The binder covers a small patch of 7,8-dihydroneopterin aldolase from Thermomonas hydrothermalis: a short helix displaying alanine, histidine, arginine and leucine side chains, together with the loops around it. Every structure and every verdict on binding here comes from computation, and none from experiment.

Target sequence: MTDVVFIEGLCLDAVIGVHAHERLAPQPLRLDIRMQFDTRRAAASDALSDALDYDAVARRLAEYVASTRFALVETLAERCAALILDEFGAERVQLRLAKPTALKSAAAVGVEIARARRSS

Starting binder, an 83-residue minibinder: SEIERVEERFGLDEKRRRNLRRIVRVFVEEEIEDVEGEDREHIVELLGKQLGLSRKDAEEALDEIMPIARRLIRRKRRRRGNQ

The two are predicted to dock like this:
């Protein structure tokens, strides 16, 4: 399946990073999320229950991320991808997680990962 | 009591007292003993915002809370070493 439900430019706040000042307060993060999900059933029924609910994904990620204090963006990205796969039924997720102000000479730094739901 | 003296010196209201205590708790939990350079500048700015202080007062508050945090970290390490 190649259909994708996406969230672009999701703004979340997280405690993330190794520097002392990063431990003391949340900083803004930007997430771009592409979720592989068959959209044909929802298109046929026009029912939200048949769709991948991107509002629910965004709320759940905001809640989860707000509870975390990881050092590495790699760790946070891995956990966000796993959450989406485990709780929302996407077959695959591509997730870009960026710290927009971490390096003054760049617009952002971060990671981009792709993960698939595990088979038994 | 040491934290209360800082709270009183800078006239912090109840919300700002809670913010200060949270910040000190993080210093202790994460064993942050020294803040210098760019880290210090960011932390001074954070304290100014979180405590409603001028930059000068935020620098003074940081200088007062760091020895308190260091003592609490040393106490935490002694307890951990005994376990």
């Amino acid at each position: 399946m190649t259909d994708v439900v996406f969230i672009e430019g999701l703004c979340l706040d997280a405690v993330i990073g190794v520097h002392a000042h990063e431990r003391l307060a949340p900083q803004p993060l930007r997430l771009d999320i592409r979720m592989q999900f068959d959209t044909r059933r929802a298109a046929a029924s026009d029912a939200l229950s048949d769709a991948l609910d991107y509002d629910a994904v965004a709320r759940r990620l905001a809640e989860y991320v707000a509870s975390t204090r990881f050092a590495l963006v790699e760790t946070l990205a891995e956990r966000c991808a796993a959450l989406i796969l485990d709780e929302f039924g996407a077959e695959r997720v591509q997730l870009r997680l960026a710290k927009p102000t971490a390096l003054k000479s760049a617009a952002a730094v971060g990671v981009e990962i792709a993960r698939a739901r595990r088979s038994s | 009591s040491e934290i209360e003296r800082v709270e009183e010196r800078f006239g912090l209201d109840e919300k700002r007292r809670r913010n200060l205590r949270r910040i000190v708790r993080v210093f202790v939990e994460e064993e942050i003993e020294d803040v210098e350079g760019e880290d210090r500048e960011h932390i001074v700015e954070l304290l100014g915002k979180q405590l409603g202080l001028s930059r000068k007062d935020a620098e003074e508050a940081l200088d007062e809370i760091m020895p308190i945090a260091r003592r609490l970290i040393r106490r935490k390490r002694r307890r951990r070493g005994n376990q």

The binder meets the patch with its second and third helices and the loop between them. Each step is made on the working design, the best so far, and compared with it.

## Step 1: Positions 22, 23, 30 and 39

The binder's R22 hydrogen-bonds to the backbone of target L24, and its I23 grazes that leucine. Its E30 pairs with target R23 and R69, while its D39 hydrogen-bonds to target A20 and H21. What follows from changing R to Q at position 22, I to L at 23, E to D at 30 and D to E at 39?

Prediction: Binding is predicted to weaken greatly, and the edits are dropped. L23 rests against target L24 and D30 keeps the salt bridges, but Q22 loses its hydrogen bond and E39 trades target A20 for H19. The lost backbone bonds may matter, though no edit is isolated.

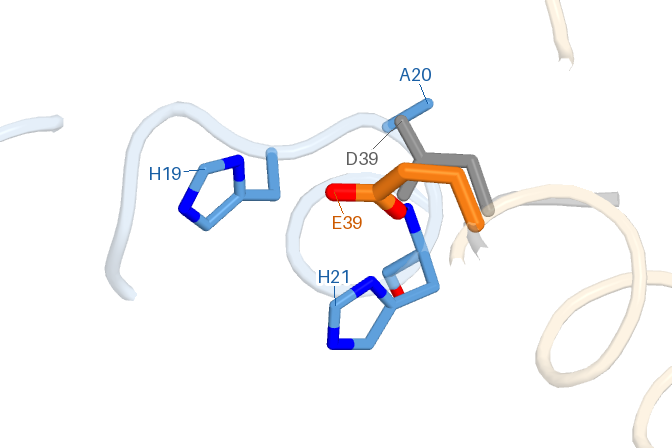
D to E at position 39 beside target H19, A20 and H21, with the old side chain gray, the new one orange and target residues blue. Dashes in these pictures mark polar contacts in a single prediction; some don't hold up in repeat predictions, and the text doesn't count them.

## Step 2: Positions 32, 39, 42 and 46

Binder I32 lies against target A20 and R23, D39 bonds to A20 and H21, H42 touches H21, and L46 covers L24 and A25. How does the design fare with I to V at position 32, D to E at 39, H to F at 42 and L to Y at 46?

Prediction: It is predicted to bind far worse and is set aside. E39 and F42 keep the old partners, and Y46 adds a hydrogen bond to the backbone of target L24. However, V32 no longer reaches target R23, and binder I43 loses target A20. Larger side chains along the third helix may disturb the fit.

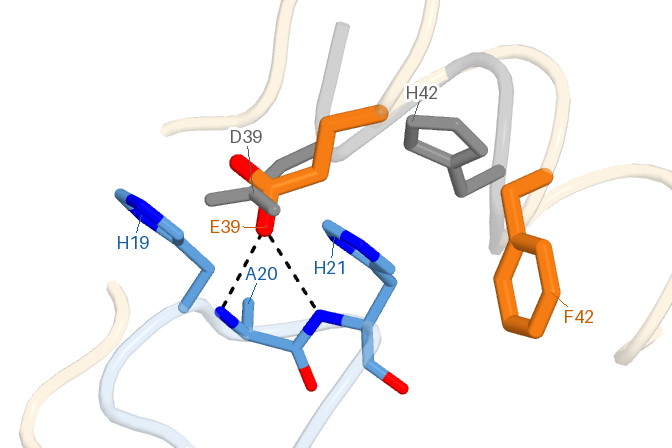
D to E at position 39 and H to F at 42, with target H19, A20 and H21.

## Step 3: Position 43

Binder I43, on the third helix, nestles among target A20, H21 and L24. What does removing one carbon do, with I to V at position 43?

Prediction: Predicted affinity increases, and V43 enters the working design. Valine keeps the same partners. Binder V35 now reaches target A20 and D39 reaches H19, although L46 loses A25. The smaller side chain may let the binder settle closer to the start of the target helix.

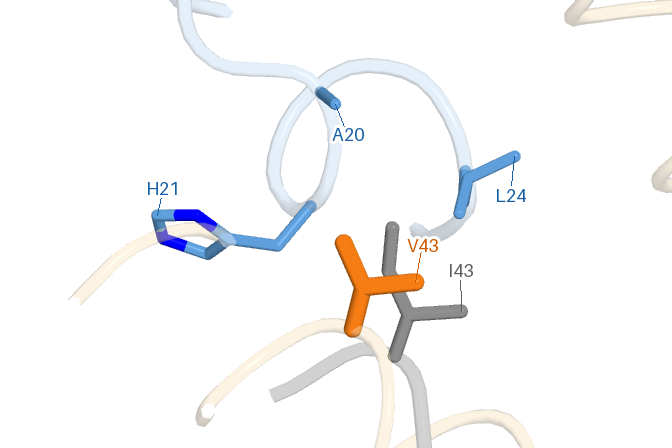
I to V at position 43, with target A20, H21 and L24.

## Step 4: Position 26

Binder V26, on the second helix, sits against target R23 and L24. Does a negative charge suit this spot, with V to E at position 26?

Prediction: The edit is predicted to diminish binding, so valine stays. E26 forms a salt bridge with target R69 but gives up the valine's contacts, and binder I32 shifts from target R23 to L24. The new charge pair apparently cannot repay the lost nonpolar packing.

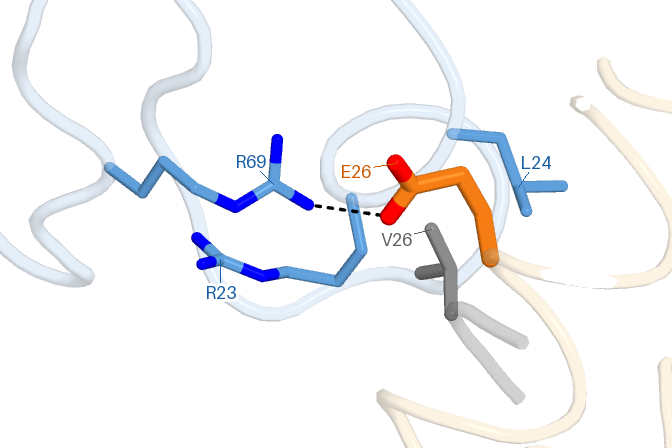
V to E at position 26, with target R23, L24 and R69.

## Step 5: Positions 32 and 43

Binder I32 touches target A20 and R23, and V43 touches A20, H21 and L24. What happens when both shrink, with I to V at position 32 and V to A at 43?

Prediction: Predicted affinity decreases sharply, and neither edit is kept. The binder cannot be placed reliably, so its new contacts are unknown. Trimming both side chains may leave too little nonpolar surface around target A20.

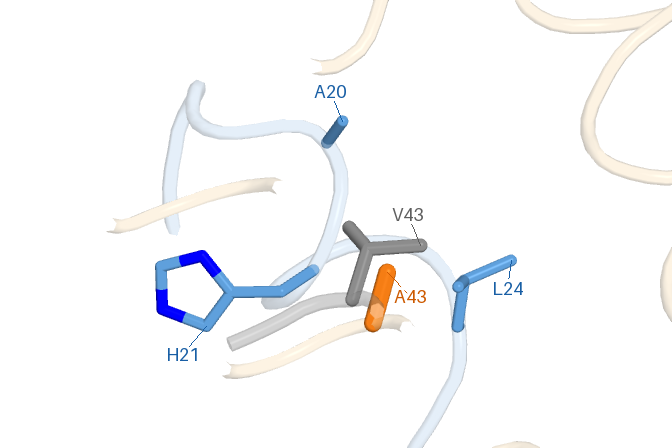
V to A at position 43, with target A20, H21 and L24.

## Step 6: Position 39

Binder D39 touches target H19 and A20, and hydrogen-bonds to the backbone of A20 and H21 and to the H21 side chain. What is the effect of D to E at position 39 alone?

Prediction: This variant is predicted to bind worse, so aspartate remains. E39 still bonds to target H21, but both it and binder V35 lose A20. Backbone NH groups at the start of a helix welcome a carboxylate, and the shorter aspartate probably holds it at a better distance.

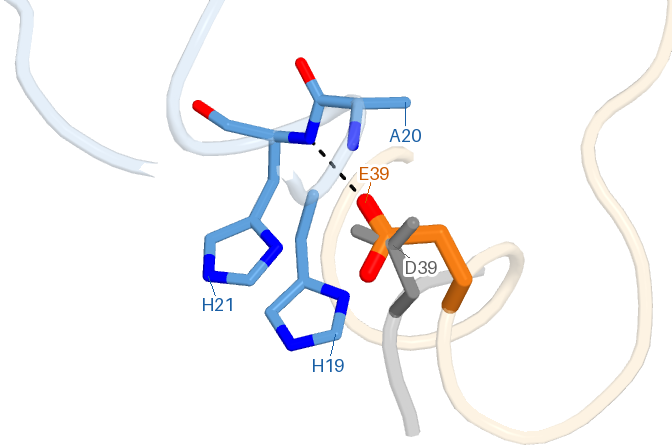
D to E at position 39, with target H19, A20 and H21.

## Step 7: Positions 39 and 46

Binder D39 bonds to target A20 and H21, while L46 leans on target L24. How do D to Q at position 39 and L to M at 46 fare together?

Prediction: The pair is predicted to weaken binding severely and is discarded. No dependable bound arrangement emerges. Glutamine is longer than aspartate and uncharged, which could disrupt the backbone bonds, but methionine may share the blame.

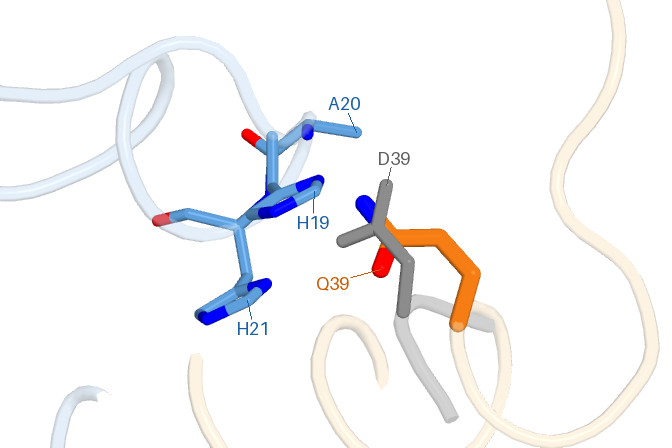
D to Q at position 39, with target H19, A20 and H21.

## Step 8: Position 30

Binder E30, on the second helix, lies along target R23 and forms salt bridges with it and R69. What comes of reversing the charge, with E to K at position 30?

Prediction: A large decrease in affinity is predicted, and glutamate stays. K30 still touches target R23, now placing positive charge beside positive charge. Lost salt bridges and added repulsion likely outweigh the contacts binder L46 gains with target H21 and A25.

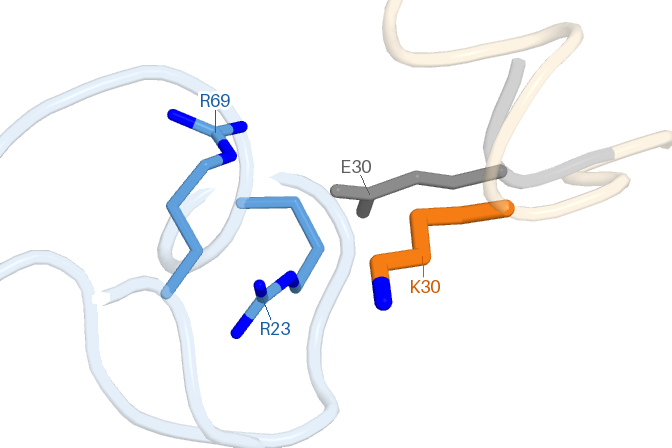
E to K at position 30, with target R23 and R69.

## Step 9: Positions 22 and 38

Binder R22 hydrogen-bonds to the backbone of target L24, and E38 only brushes target K104. What results from R to E at position 22 and E to I at 38?

Prediction: The design is predicted to bind much worse, so both edits are dropped. Neither new residue holds a lasting contact. Binder H42 gains a hydrogen bond to target H21, while V35 loses A20. Glutamate cannot donate arginine's hydrogen bond, a plausible cause, though removing the acid near target K104 may also count.

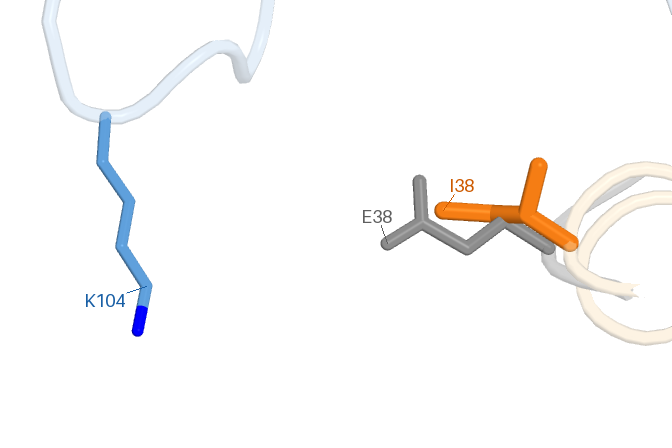
E to I at position 38, with target K104.

## Step 10: Position 27

Binder F27, on the second helix, presses against target L24. How does a smaller nonpolar residue compare, with F to V at position 27?

Prediction: Predicted affinity is essentially unchanged, and the working design keeps F27. Valine still meets target L24. Binder V26 loses target R23, while L46 regains A25. The aromatic ring seems dispensable when another nonpolar group touches the leucine.

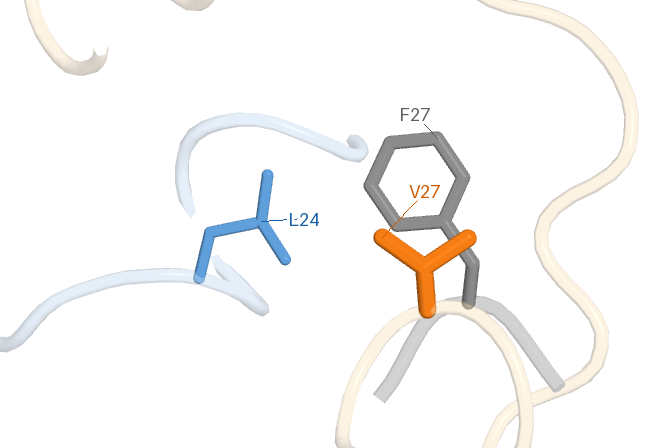
F to V at position 27, with target L24.

## Step 11: Position 27 again

Binder F27 still rests on target L24. What about a polar side chain, with F to Q at position 27?

Prediction: Glutamine is predicted to weaken binding and is not adopted. It hardly reaches target L24. Binder I32 and L46 pick up target L24 and A25 respectively, but V26 loses R23 and V35 loses A20. Set beside valine, this suggests that nonpolar character matters more here than size.

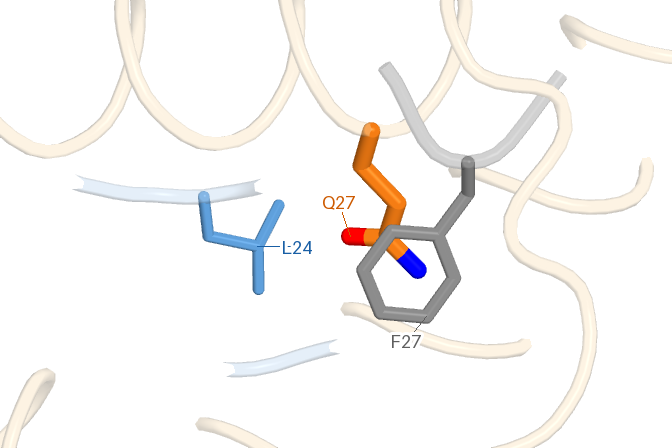
F to Q at position 27, with target L24.

## Step 12: Positions 27 and 30

Binder F27 contacts target L24, and E30 pairs with target R23 and R69. Where do F to M at position 27 and E to T at 30 lead?

Prediction: They are predicted to diminish binding greatly, and neither is retained. M27 maintains contact with target L24, but T30 forms no salt bridge and only skims R23, which binder V26 also loses. The missing negative charge is the likelier cause, consistent with step 8.

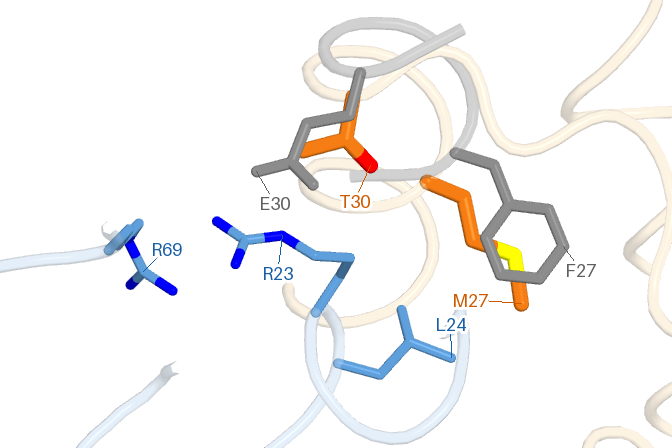
E to T at position 30 and F to M at 27, with target R23, L24 and R69.

## Step 13: Positions 33 and 42

Binder E33 sits in the loop without a steady target partner, and H42 lies against target H21. What do E to D at position 33 and H to K at 42 bring?

Prediction: Together they are predicted to strengthen binding, and both join the working design. D33 stays clear of the target and K42 touches H21 as histidine did, so these contacts do not explain the gain.

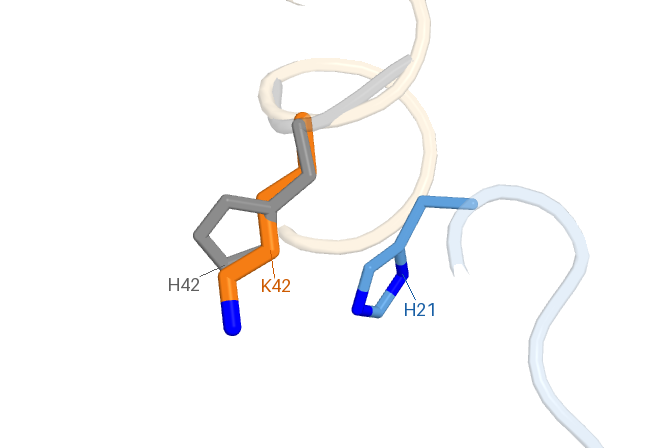
H to K at position 42, with target H21.

## Step 14: Position 79

Binder R79, on the fourth helix, has no regular contact with the target. Does R to A at position 79 matter?

Prediction: Binding is predicted to stay about the same, and arginine is kept. Alanine makes no contact either, so the position is probably too remote to contribute.

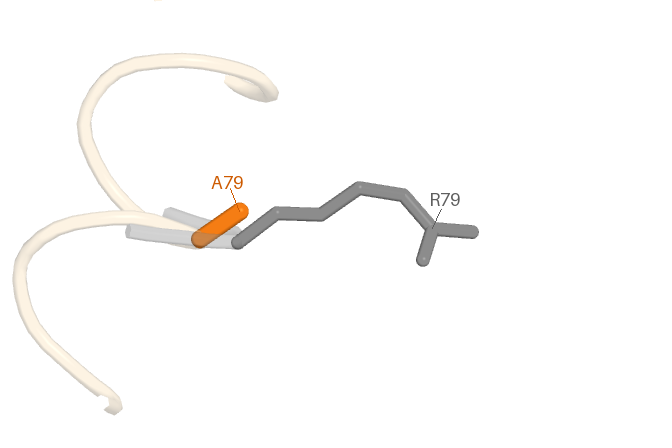
R to A at position 79, with no target residue near enough to draw.

## Step 15: Positions 20 and 64

Binder L20, on the second helix, and E64, on the fourth, both lack steady target contacts. What is the effect of L to A at position 20 and E to D at 64?

Prediction: Predicted affinity holds roughly level, and the working design stands. Neither replacement engages the target, which likely explains the indifference.

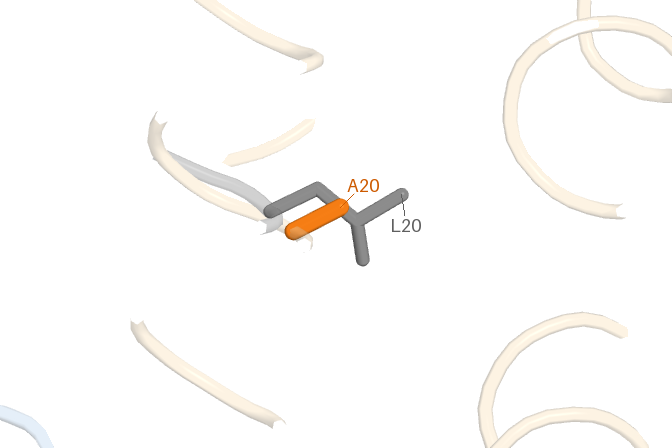
L to A at position 20, with no target residue near enough to draw.

## Step 16: Positions 38 and 39

In the current working design, binder E38 forms a salt bridge with target K104, and D39 bonds to the backbone of target A20 and H21. How conservative are E to D at position 38 and D to N at 39?

Prediction: Predicted affinity decreases steeply, and both are rejected. D38 no longer reaches target K104. N39 touches target H19 and bonds to the H21 side chain, but the backbone bonds vanish. Reach at 38 and charge at 39 may both matter.

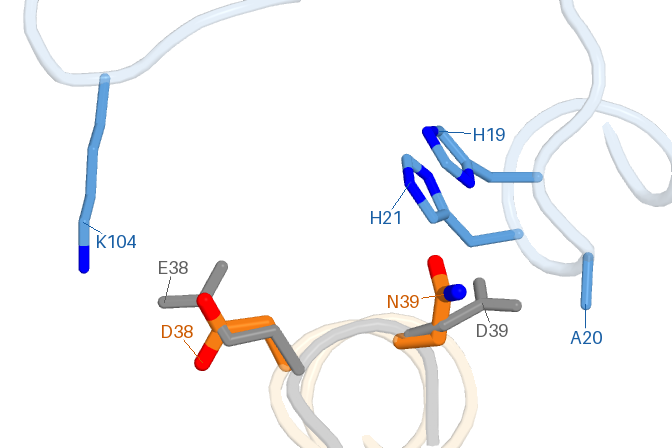
D to N at position 39 and E to D at 38, with target H19, A20, H21 and K104.

## Step 17: Positions 30, 50, 60 and 67

Binder E30 lies along target R23 and pairs with it and R69, while Q50, E60 and P67 have no steady partners. What follows from E to D at position 30, Q to F at 50, E to K at 60 and P to K at 67?

Prediction: The set is predicted to boost binding and is carried forward. D30 preserves the salt bridges, F50 lightly touches target L24 and A25, and binder L46 gains target H21. Neither lysine engages the target. Extra nonpolar cover may help, as may removing a proline from the fourth helix, but no edit can be credited alone.

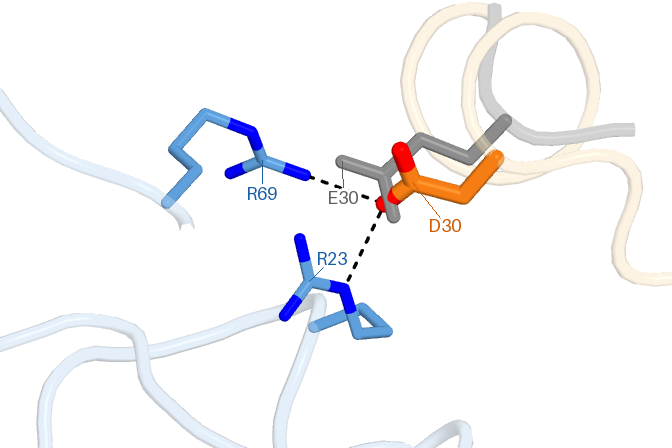
E to D at position 30, with target R23 and R69.

## Step 18: Positions 32, 42, 46 and 50

Binder I32 meets target A20 and R23, K42 meets H21, L46 covers H21 and L24, and F50 grazes L24 and A25. How does the design respond to I to S at position 32, K to R at 42, L to R at 46 and F to V at 50?

Prediction: It is predicted to bind far worse, and the edits are dropped. S32 and V50 lose touch with the target, and R46 contacts only A25. R42 hydrogen-bonds to target H21 but brings its positive charge near K104. Lost packing and repulsion probably combine.

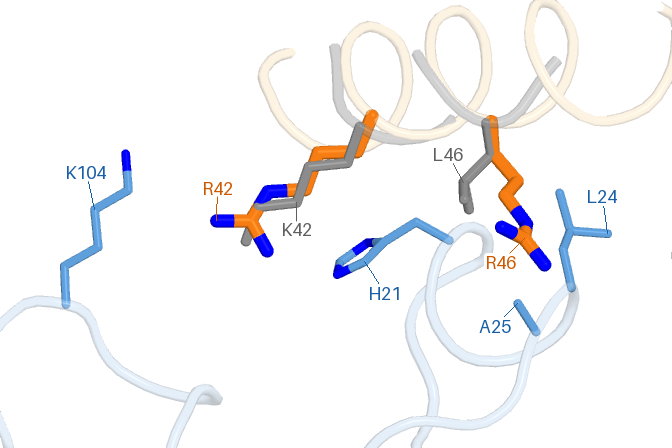
L to R at position 46 and K to R at 42, with target H21, L24, A25 and K104.

## What this target wants

The best design is the one from step 17, which also carries the edits of steps 3 and 13. It is predicted to bind far better than the start, with a confidently modelled interface.

Final binder: SEIERVEERFGLDEKRRRNLRRIVRVFVEDEIDDVEGEDREKVVELLGKFLGLSRKDAEKALDEIMKIARRLIRRKRRRRGNQ

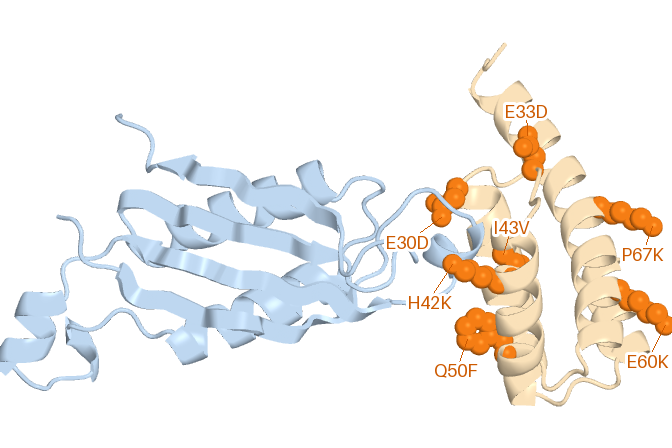
The final complex, with the target pale blue, the binder pale orange and side chains that differ from the start as orange spheres.

The predictions favor nonpolar cover over target A20, H21, R23 and L24, supplied by binder I23, V26, F27, I32, V35, V43 and L46. Valine is preferred to isoleucine at 43, and valine serves about as well as phenylalanine at 27.

Around this core, they favor aspartate at binder position 39 for the backbone of target A20 and H21, and an acid at 30 for target R23 and R69. With less certainty, since these were edited only in groups, they favor arginine at 22 for the backbone of target L24, glutamate at 38 for target K104, and lysine at 42 against target H21.

The predictions argue against positive charge at binder position 30, a longer side chain at 39, and polar replacements such as glutamate at 26 or glutamine at 27, even when the edit brings new contacts.